Mutating a helical minibinder against a metal-binding protein

The target, a metal-binding protein, had this sequence: MKEEVERIKKLVGIDHNRWEQPCTCDKCKNMCKVPCIGTPKDIEAIIDAGYADRLKETMWMVGYLAVKEKPIAMIQPTEKDGWCAFRQPGGLCELHDLGLKPTEGVLASCKVVEEDDIPTYETSVLRAVAHEWVKVENFGNVMKVVFKFLHENERRK

The starting design, a 90-residue minibinder, had this one: NNRREDVRELRELFEDFIKKISKIFGGSSEDFIRKLRKFIKRFFNQFLDFIAEDFSDLDDDELKKLLKKFKKAFDEALKEVEEYRKEKKK

Folding the sequences together gives this model.
Amino acid sequence: MKEEVERIKKLVGIDHNRWEQPCTCDKCKNMCKVPCIGTPKDIEAIIDAGYADRLKETMWMVGYLAVKEKPIAMIQPTEKDGWCAFRQPGGLCELHDLGLKPTEGVLASCKVVEEDDIPTYETSVLRAVAHEWVKVENFGNVMKVVFKFLHENERRK
Amino acid sequence: NNRREDVRELRELFEDFIKKISKIFGGSSEDFIRKLRKFIKRFFNQFLDFIAEDFSDLDDDELKKLLKKFKKAFDEALKEVEEYRKEKKK
């Protein structure tokens, strides 16, 4: 998980260190109302930890990609009662303490919602993480994750 | 032309991958195998859609390297799926 976060940070040029101390302000807690997204490696780790039943297949239209009309299929945390399925009472993420929080969620920042840090296509964490699901070098990882997701959920029936 | 042949080769790799996956899980329900094929096909087509623009810019050597990358990726995915199944077969 930390390796993925650092890789994506370098890709988008982010240098702030949210990972050392999670922000507990109400704004950051409310960001869990919309489930975050992860790279294929982030999602595989969540499946391997036994949480496949709290994930869903989804289609993301993210910023510049929405303008290009190509949604990106991926697997992400699902919603439960209007919140992310991993939201705890008090608004903190269950996956954070487990070291399983998806990269986009780790890199989310209340500072990013300030107007000075509005992302471009090249600096968007959301776009960078979503794009990992369509990179050729990740193809094998994506196929494996999709298979594990379906098999783990079929096994529970 | 050559580009159509290369797309056909990619589709053949995909169909071979699906056949091998189906053999690995031949004891699974028919509904699971159909769902698996549908989901994997969607993600495969997503890759094709995103690399389609790059295909027209590749020379023959670059395209050959890309096809080798896909073949390796399919083979690695099959190996991971087999290992995963052995771990879960209890």

The site centred on a helical stretch of the target, whose V134, V136, F139, V142, M143, V146, F147 and L150 offered a greasy surface. Strand residues E57 and I72 to M74 lay on one side, with K144, K148, H151 and E152 toward the far end. The binder met this surface mainly with its second and third helices. Every structure and outcome described here was computed, and none was measured. Below, mutated residues are the binder's, and the residues they touched are the target's.

1. The first candidate was D6F+E53D+K79G. E53 had grazed the target's K70, while D6 and K79 had no lasting contact. Next to the starting design, it was predicted to bind about equally well, and it was set aside. None of the new side chains engaged the target, so the interface probably had little to respond to.

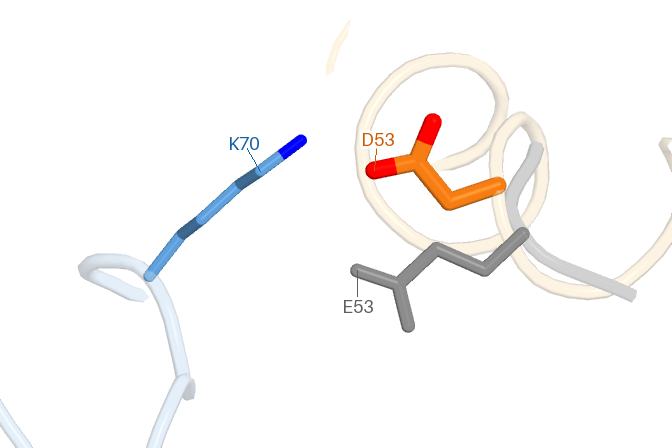
E53D and the target's K70, with the old side chain in gray, the new one in orange and the target in blue. In every panel, a dashed line is a polar contact in that particular model; the description keeps to bonds found in a majority of the models.

2. F43R+F47V+Y84Q replaced three aromatic residues. F43 had rested against E57, A73, M74, W133, V142 and V146; F47 against V134 to V136, F139 and V142; and Y84 against F147, K148, H151 and E152. The predicted verdict was a loss. R43 formed a salt bridge with E57, but V47 reached only V134 and V136, and Q84 only F147 and K148. The new charge pair apparently could not repay the lost packing.

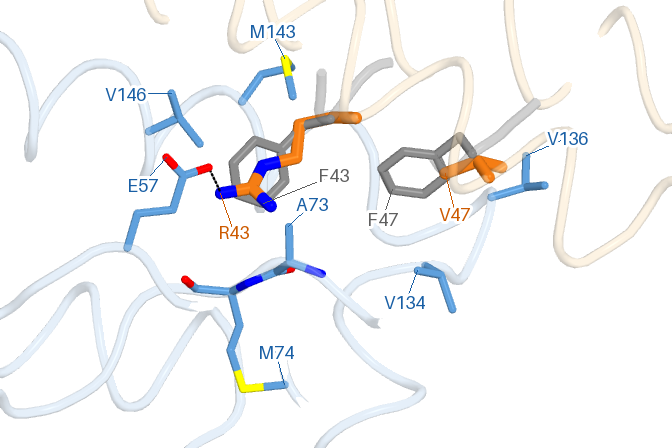
F43R and F47V among target residues E57, A73, M74, V134, V136, M143 and V146.

3. In F25L+L66Y+K88H, F25 had touched F147 and H151, L66 had touched V136, and K88 had paired with E152 near the like-charged R155. The set was predicted to roughly match the working design and was not kept. L25 retained F147, Y66 retained V136, and H88 only brushed H151 and E152. Losing the salt bridge may have been offset by easing the repulsion from R155.

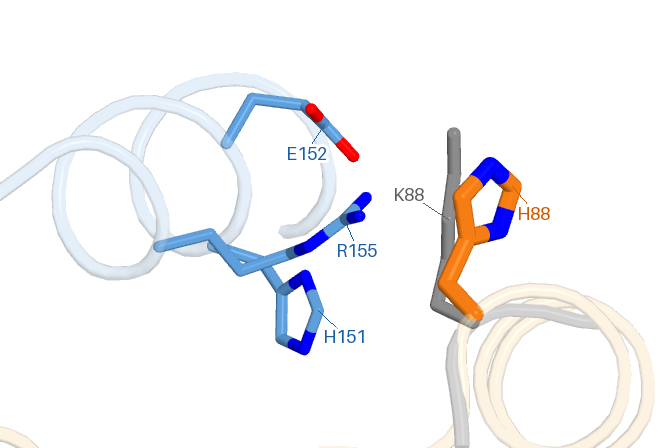
K88H beside the target's H151, E152 and R155.

4. Next came F39L+F70M+Y84F. F39 had lain against E57, V146 and L150, F70 against V136 and F139, and Y84 had hydrogen-bonded to H151 and E152. Modelled binding was about as good as the working design's, which stayed in place. L39 and M70 kept the same partners, while F84 packed against F147, K148 and H151 without hydrogen bonds. This suggested that the ring at position 84 mattered more than its hydroxyl.

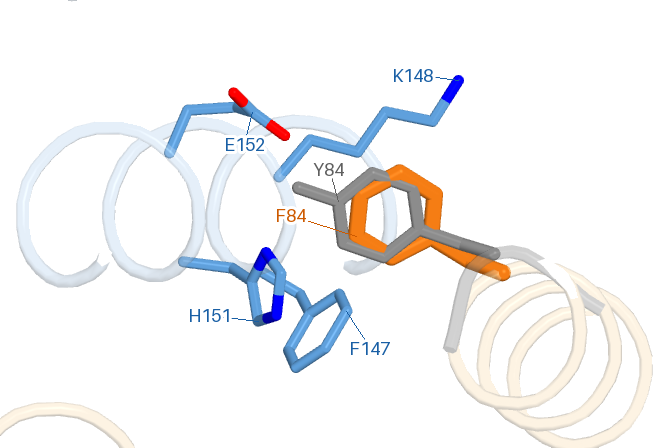
Y84F with the target's F147, K148, H151 and E152.

5. R8K+S28L+F43Y changed two residues with no steady contact, along with F43, which sat between the target's strands and helical face. The computed verdict was a gain, and this became the working design. Y43 kept most of the ring's packing and added hydrogen bonds to E57 and the backbone of M74. K8 remained uninvolved, and L28 grazed H151. Tyrosine plausibly suited a greasy pocket with a polar rim, although it was not tested alone.

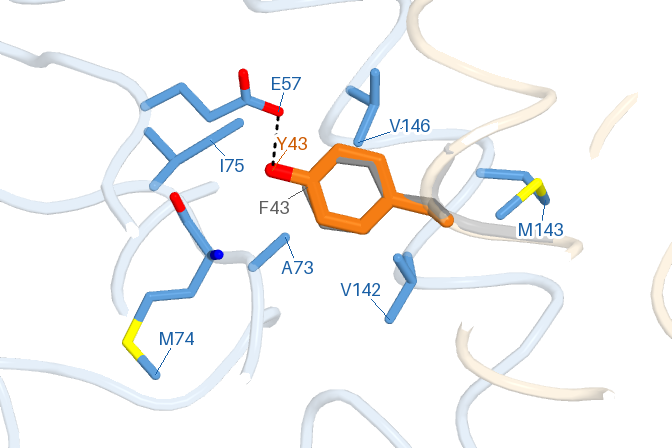
F43Y amid the target's E57, A73, M74, I75, V142, M143 and V146.

6. Before F32R+K35M+Y43M, F32 had covered F147, L150, H151 and E154, K35 had touched L150 near K157, and Y43 had held its two hydrogen bonds. The set was predicted to fall far short of the working design. No reliable bound arrangement emerged, so the new contacts could not be read. Removing two well-packed rings at once was a possible cause.

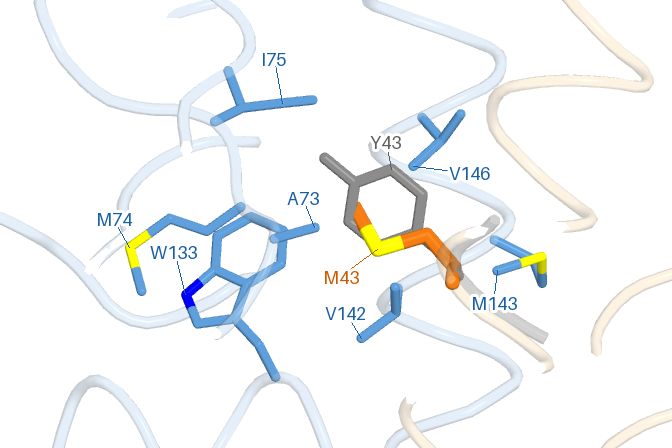
Y43M with the target's A73, M74, I75, W133, V142, M143 and V146.

7. In K35R+Q46R+E53N, K35 had leaned on L150, and E53 had been free of the target. Q46 had packed against I72, A73 and V134 and hydrogen-bonded to the backbones of A73 and W133. The candidate was predicted to bind worse than the working design. R35 and R46 made salt bridges to E57 and E69 respectively, and N53 made no contact, but both backbone bonds disappeared. Glutamine's snug amide was probably worth more than these charge pairs.

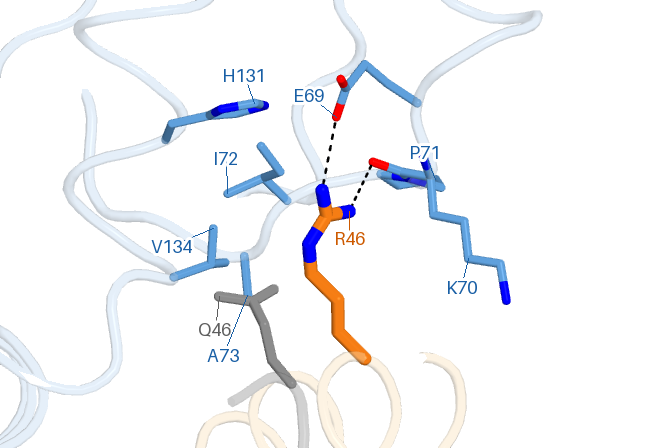
Q46R near the target's E69, K70, I72, A73 and V134.

8. I40A+F50H+E53D altered I40, which had touched M143 and V146; F50, which had touched K68, I72 and V134; and the unengaged E53. The prediction came out as a gain, and all three mutations entered the working design. A40 met F147, H50 lay against K70, I72 and V134, and D53 stayed clear. The binder's Y43 now also reached M143, and its F17 reached F147. The smaller alanine may have let its neighbours settle, and histidine may have suited the partly polar edge, but neither effect was isolated.

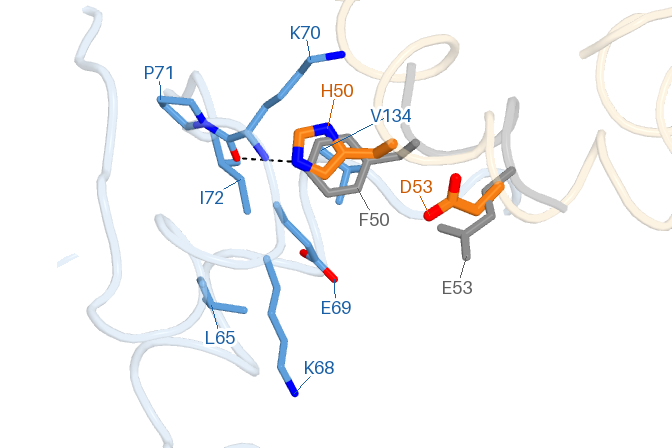
F50H and E53D beside the target's K68, E69, K70, I72 and V134.

9. K35V+Y84D+K88Q removed K35 from L150, Y84 from its contacts with K148, H151 and E152, and K88 from its salt bridge with E152. In the prediction, the set performed far below the working design. V35 still touched L150, but Q88 scarcely reached E152. D84 paired with K148 while approaching the target's like-charged E44. A short acid seemed a poor substitute for a ring lying against H151.

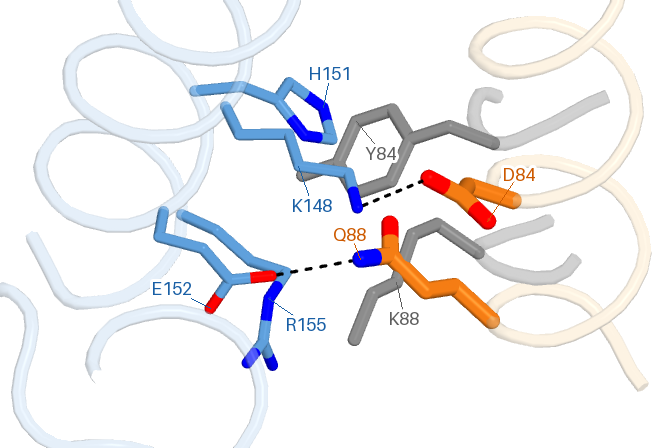
Y84D and K88Q opposite the target's K148, H151, E152 and R155.

10. L66N+F70L+E80A lay wholly in the third helix, where L66 had touched V136, F70 had spanned V136 and F139, and E80 had paired with K144. Its expected binding was weaker than the working design's. N66 only skimmed V136, L70 kept F139 alone, and A80 touched K144 without a salt bridge. Thinner cover over V136 and the lost charge pair could each have contributed.

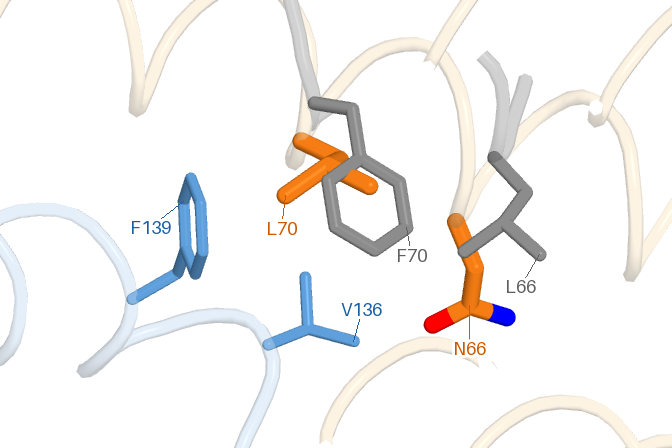
L66N and F70L with the target's V136 and F139.

11. In I51M+F74Y+K88L, I51 had contacted V136, F74 had contacted F139, and K88 had engaged H151 and E152. The modelled verdict was a loss. M51 and Y74 kept their partners, while L88 moved against R155. The missing salt bridge was an incomplete explanation, since candidate 3 had tolerated its removal. A hydroxyl beside the nonpolar F139 may have been unwelcome, but the contacts did not settle the matter.

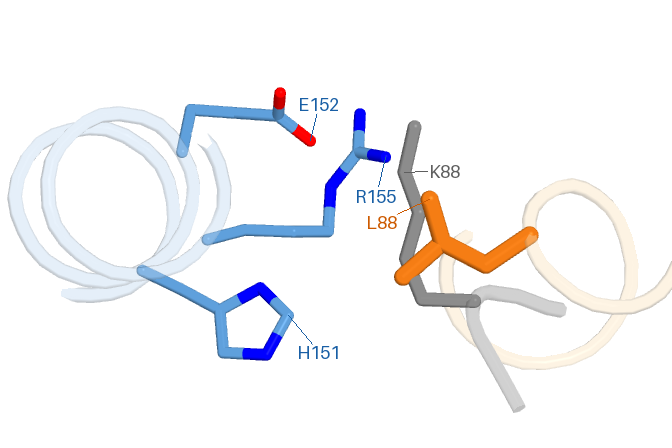
K88L next to the target's H151, E152 and R155.

12. F32Y+F44L+E80H changed F32, which had lain on L150, H151 and E154; F44, which had met F139; and E80, the partner of K144. The set was predicted to underperform the working design by a wide margin. All three replacements kept their neighbours, although the K144 salt bridge vanished and the binder's D31 came near the like-charged E154. These modest changes did not readily explain so large a drop.

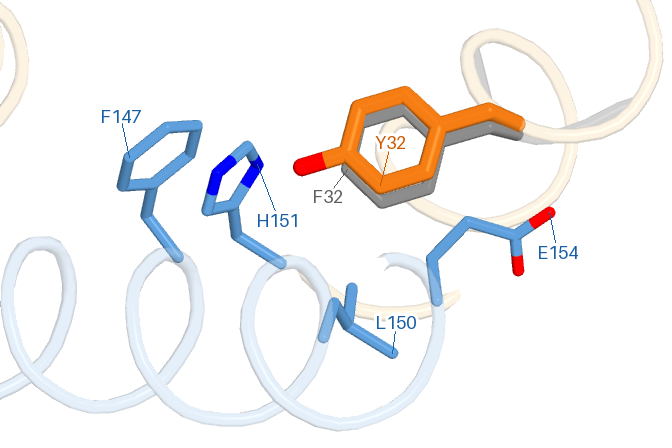
F32Y against the target's F147, L150, H151 and E154.

13. In F17D+F25L+K69Q, F17 had touched M143 and F147, F25 had touched F147 and H151, and K69 had touched V136. The candidate was predicted to bind about as well as the working design and was not adopted. All three positions lost steady contact, while the binder's F74 picked up M143 and F147. The first helix thus appeared to make dispensable contacts, perhaps because another ring could take over.

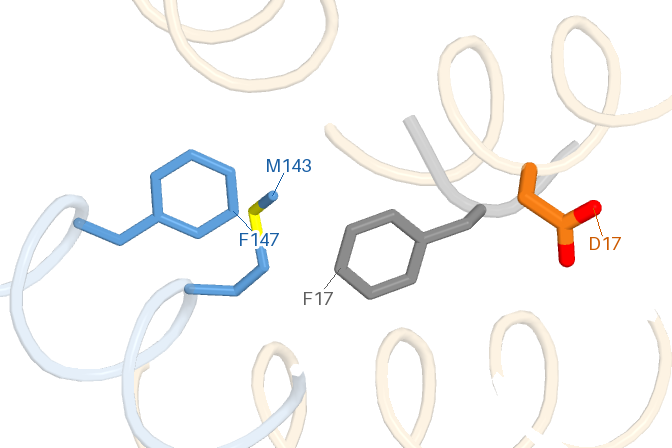
F17D with the target's M143 and F147.

14. Y43L+D49Q+K88Q replaced Y43 in its pocket, D49 at the fringe of K70, and K88 opposite E152. The computed result was a loss. Q49 still grazed K70, and Q88 hydrogen-bonded to R155. L43 touched A73, V142, M143 and V146 but no longer reached E57 or M74. As in candidates 2 and 6, position 43 seemed to miss its ring, though other mutations accompanied each change.

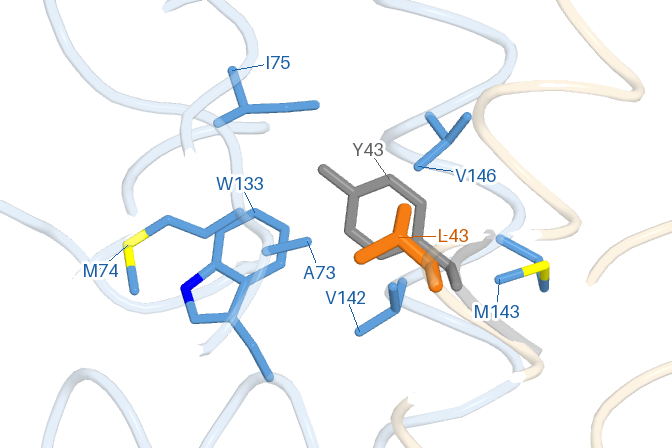
Y43L among the target's A73, M74, W133, V142, M143 and V146.

15. In S29D+F47E+Y84L, S29 had brushed E154, F47 had nestled among W133 to V136, F139 and V142, and Y84 had engaged K148, H151 and E152. The set's predicted standing was far below the working design's. D29 made no steady contact, E47 retained only V136 and F139, and L84 touched only F147. Placing a charge in a greasy hollow was probably costly, as was leaving H151 without the ring at position 84.

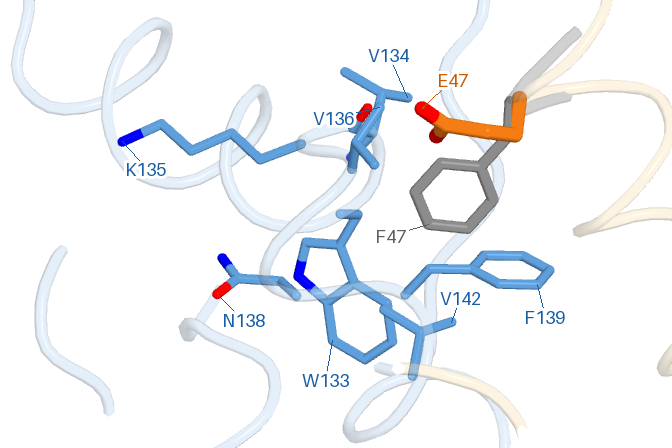
F47E with the target's W133, V134, K135, V136, F139 and V142.

The best design overall was candidate 8, carrying R8K+S28L+I40A+F43Y+F50H+E53D. It had a confidently modelled interface and was predicted to bind far better than the start. Its sequence was: NNRREDVKELRELFEDFIKKISKIFGGLSEDFIRKLRKFAKRYFNQFLDHIADDFSDLDDDELKKLLKKFKKAFDEALKEVEEYRKEKKK

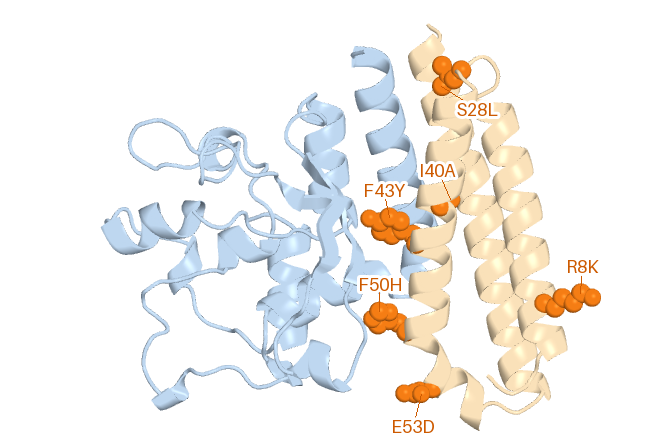
The final complex, with the target in pale blue, the binder in pale orange and side chains that differ from the start as orange spheres.

Taken together, the predictions favored a binder that laid aromatic rings along the target's greasy face, although grouped mutations left each position's share uncertain. They favored tyrosine at binder position 43, bonded to the target's E57 and M74 backbone; phenylalanine at 47, among V134, F139 and V142; phenylalanine at 32, over L150 and H151; and either ring at 84, against K148 and H151. Around these, they preferred glutamine at 46 for backbone hydrogen bonding, glutamate at 80 opposite K144, and sizeable hydrophobic side chains at 66 and 70 over V136. Alanine at 40 and histidine at 50 were favored in combination, while binder positions 17, 25, 39 and 53 tolerated change. The predictions argued against putting charged or non-aromatic side chains in place of the main rings, and against trading close packing or backbone hydrogen bonds for new salt bridges.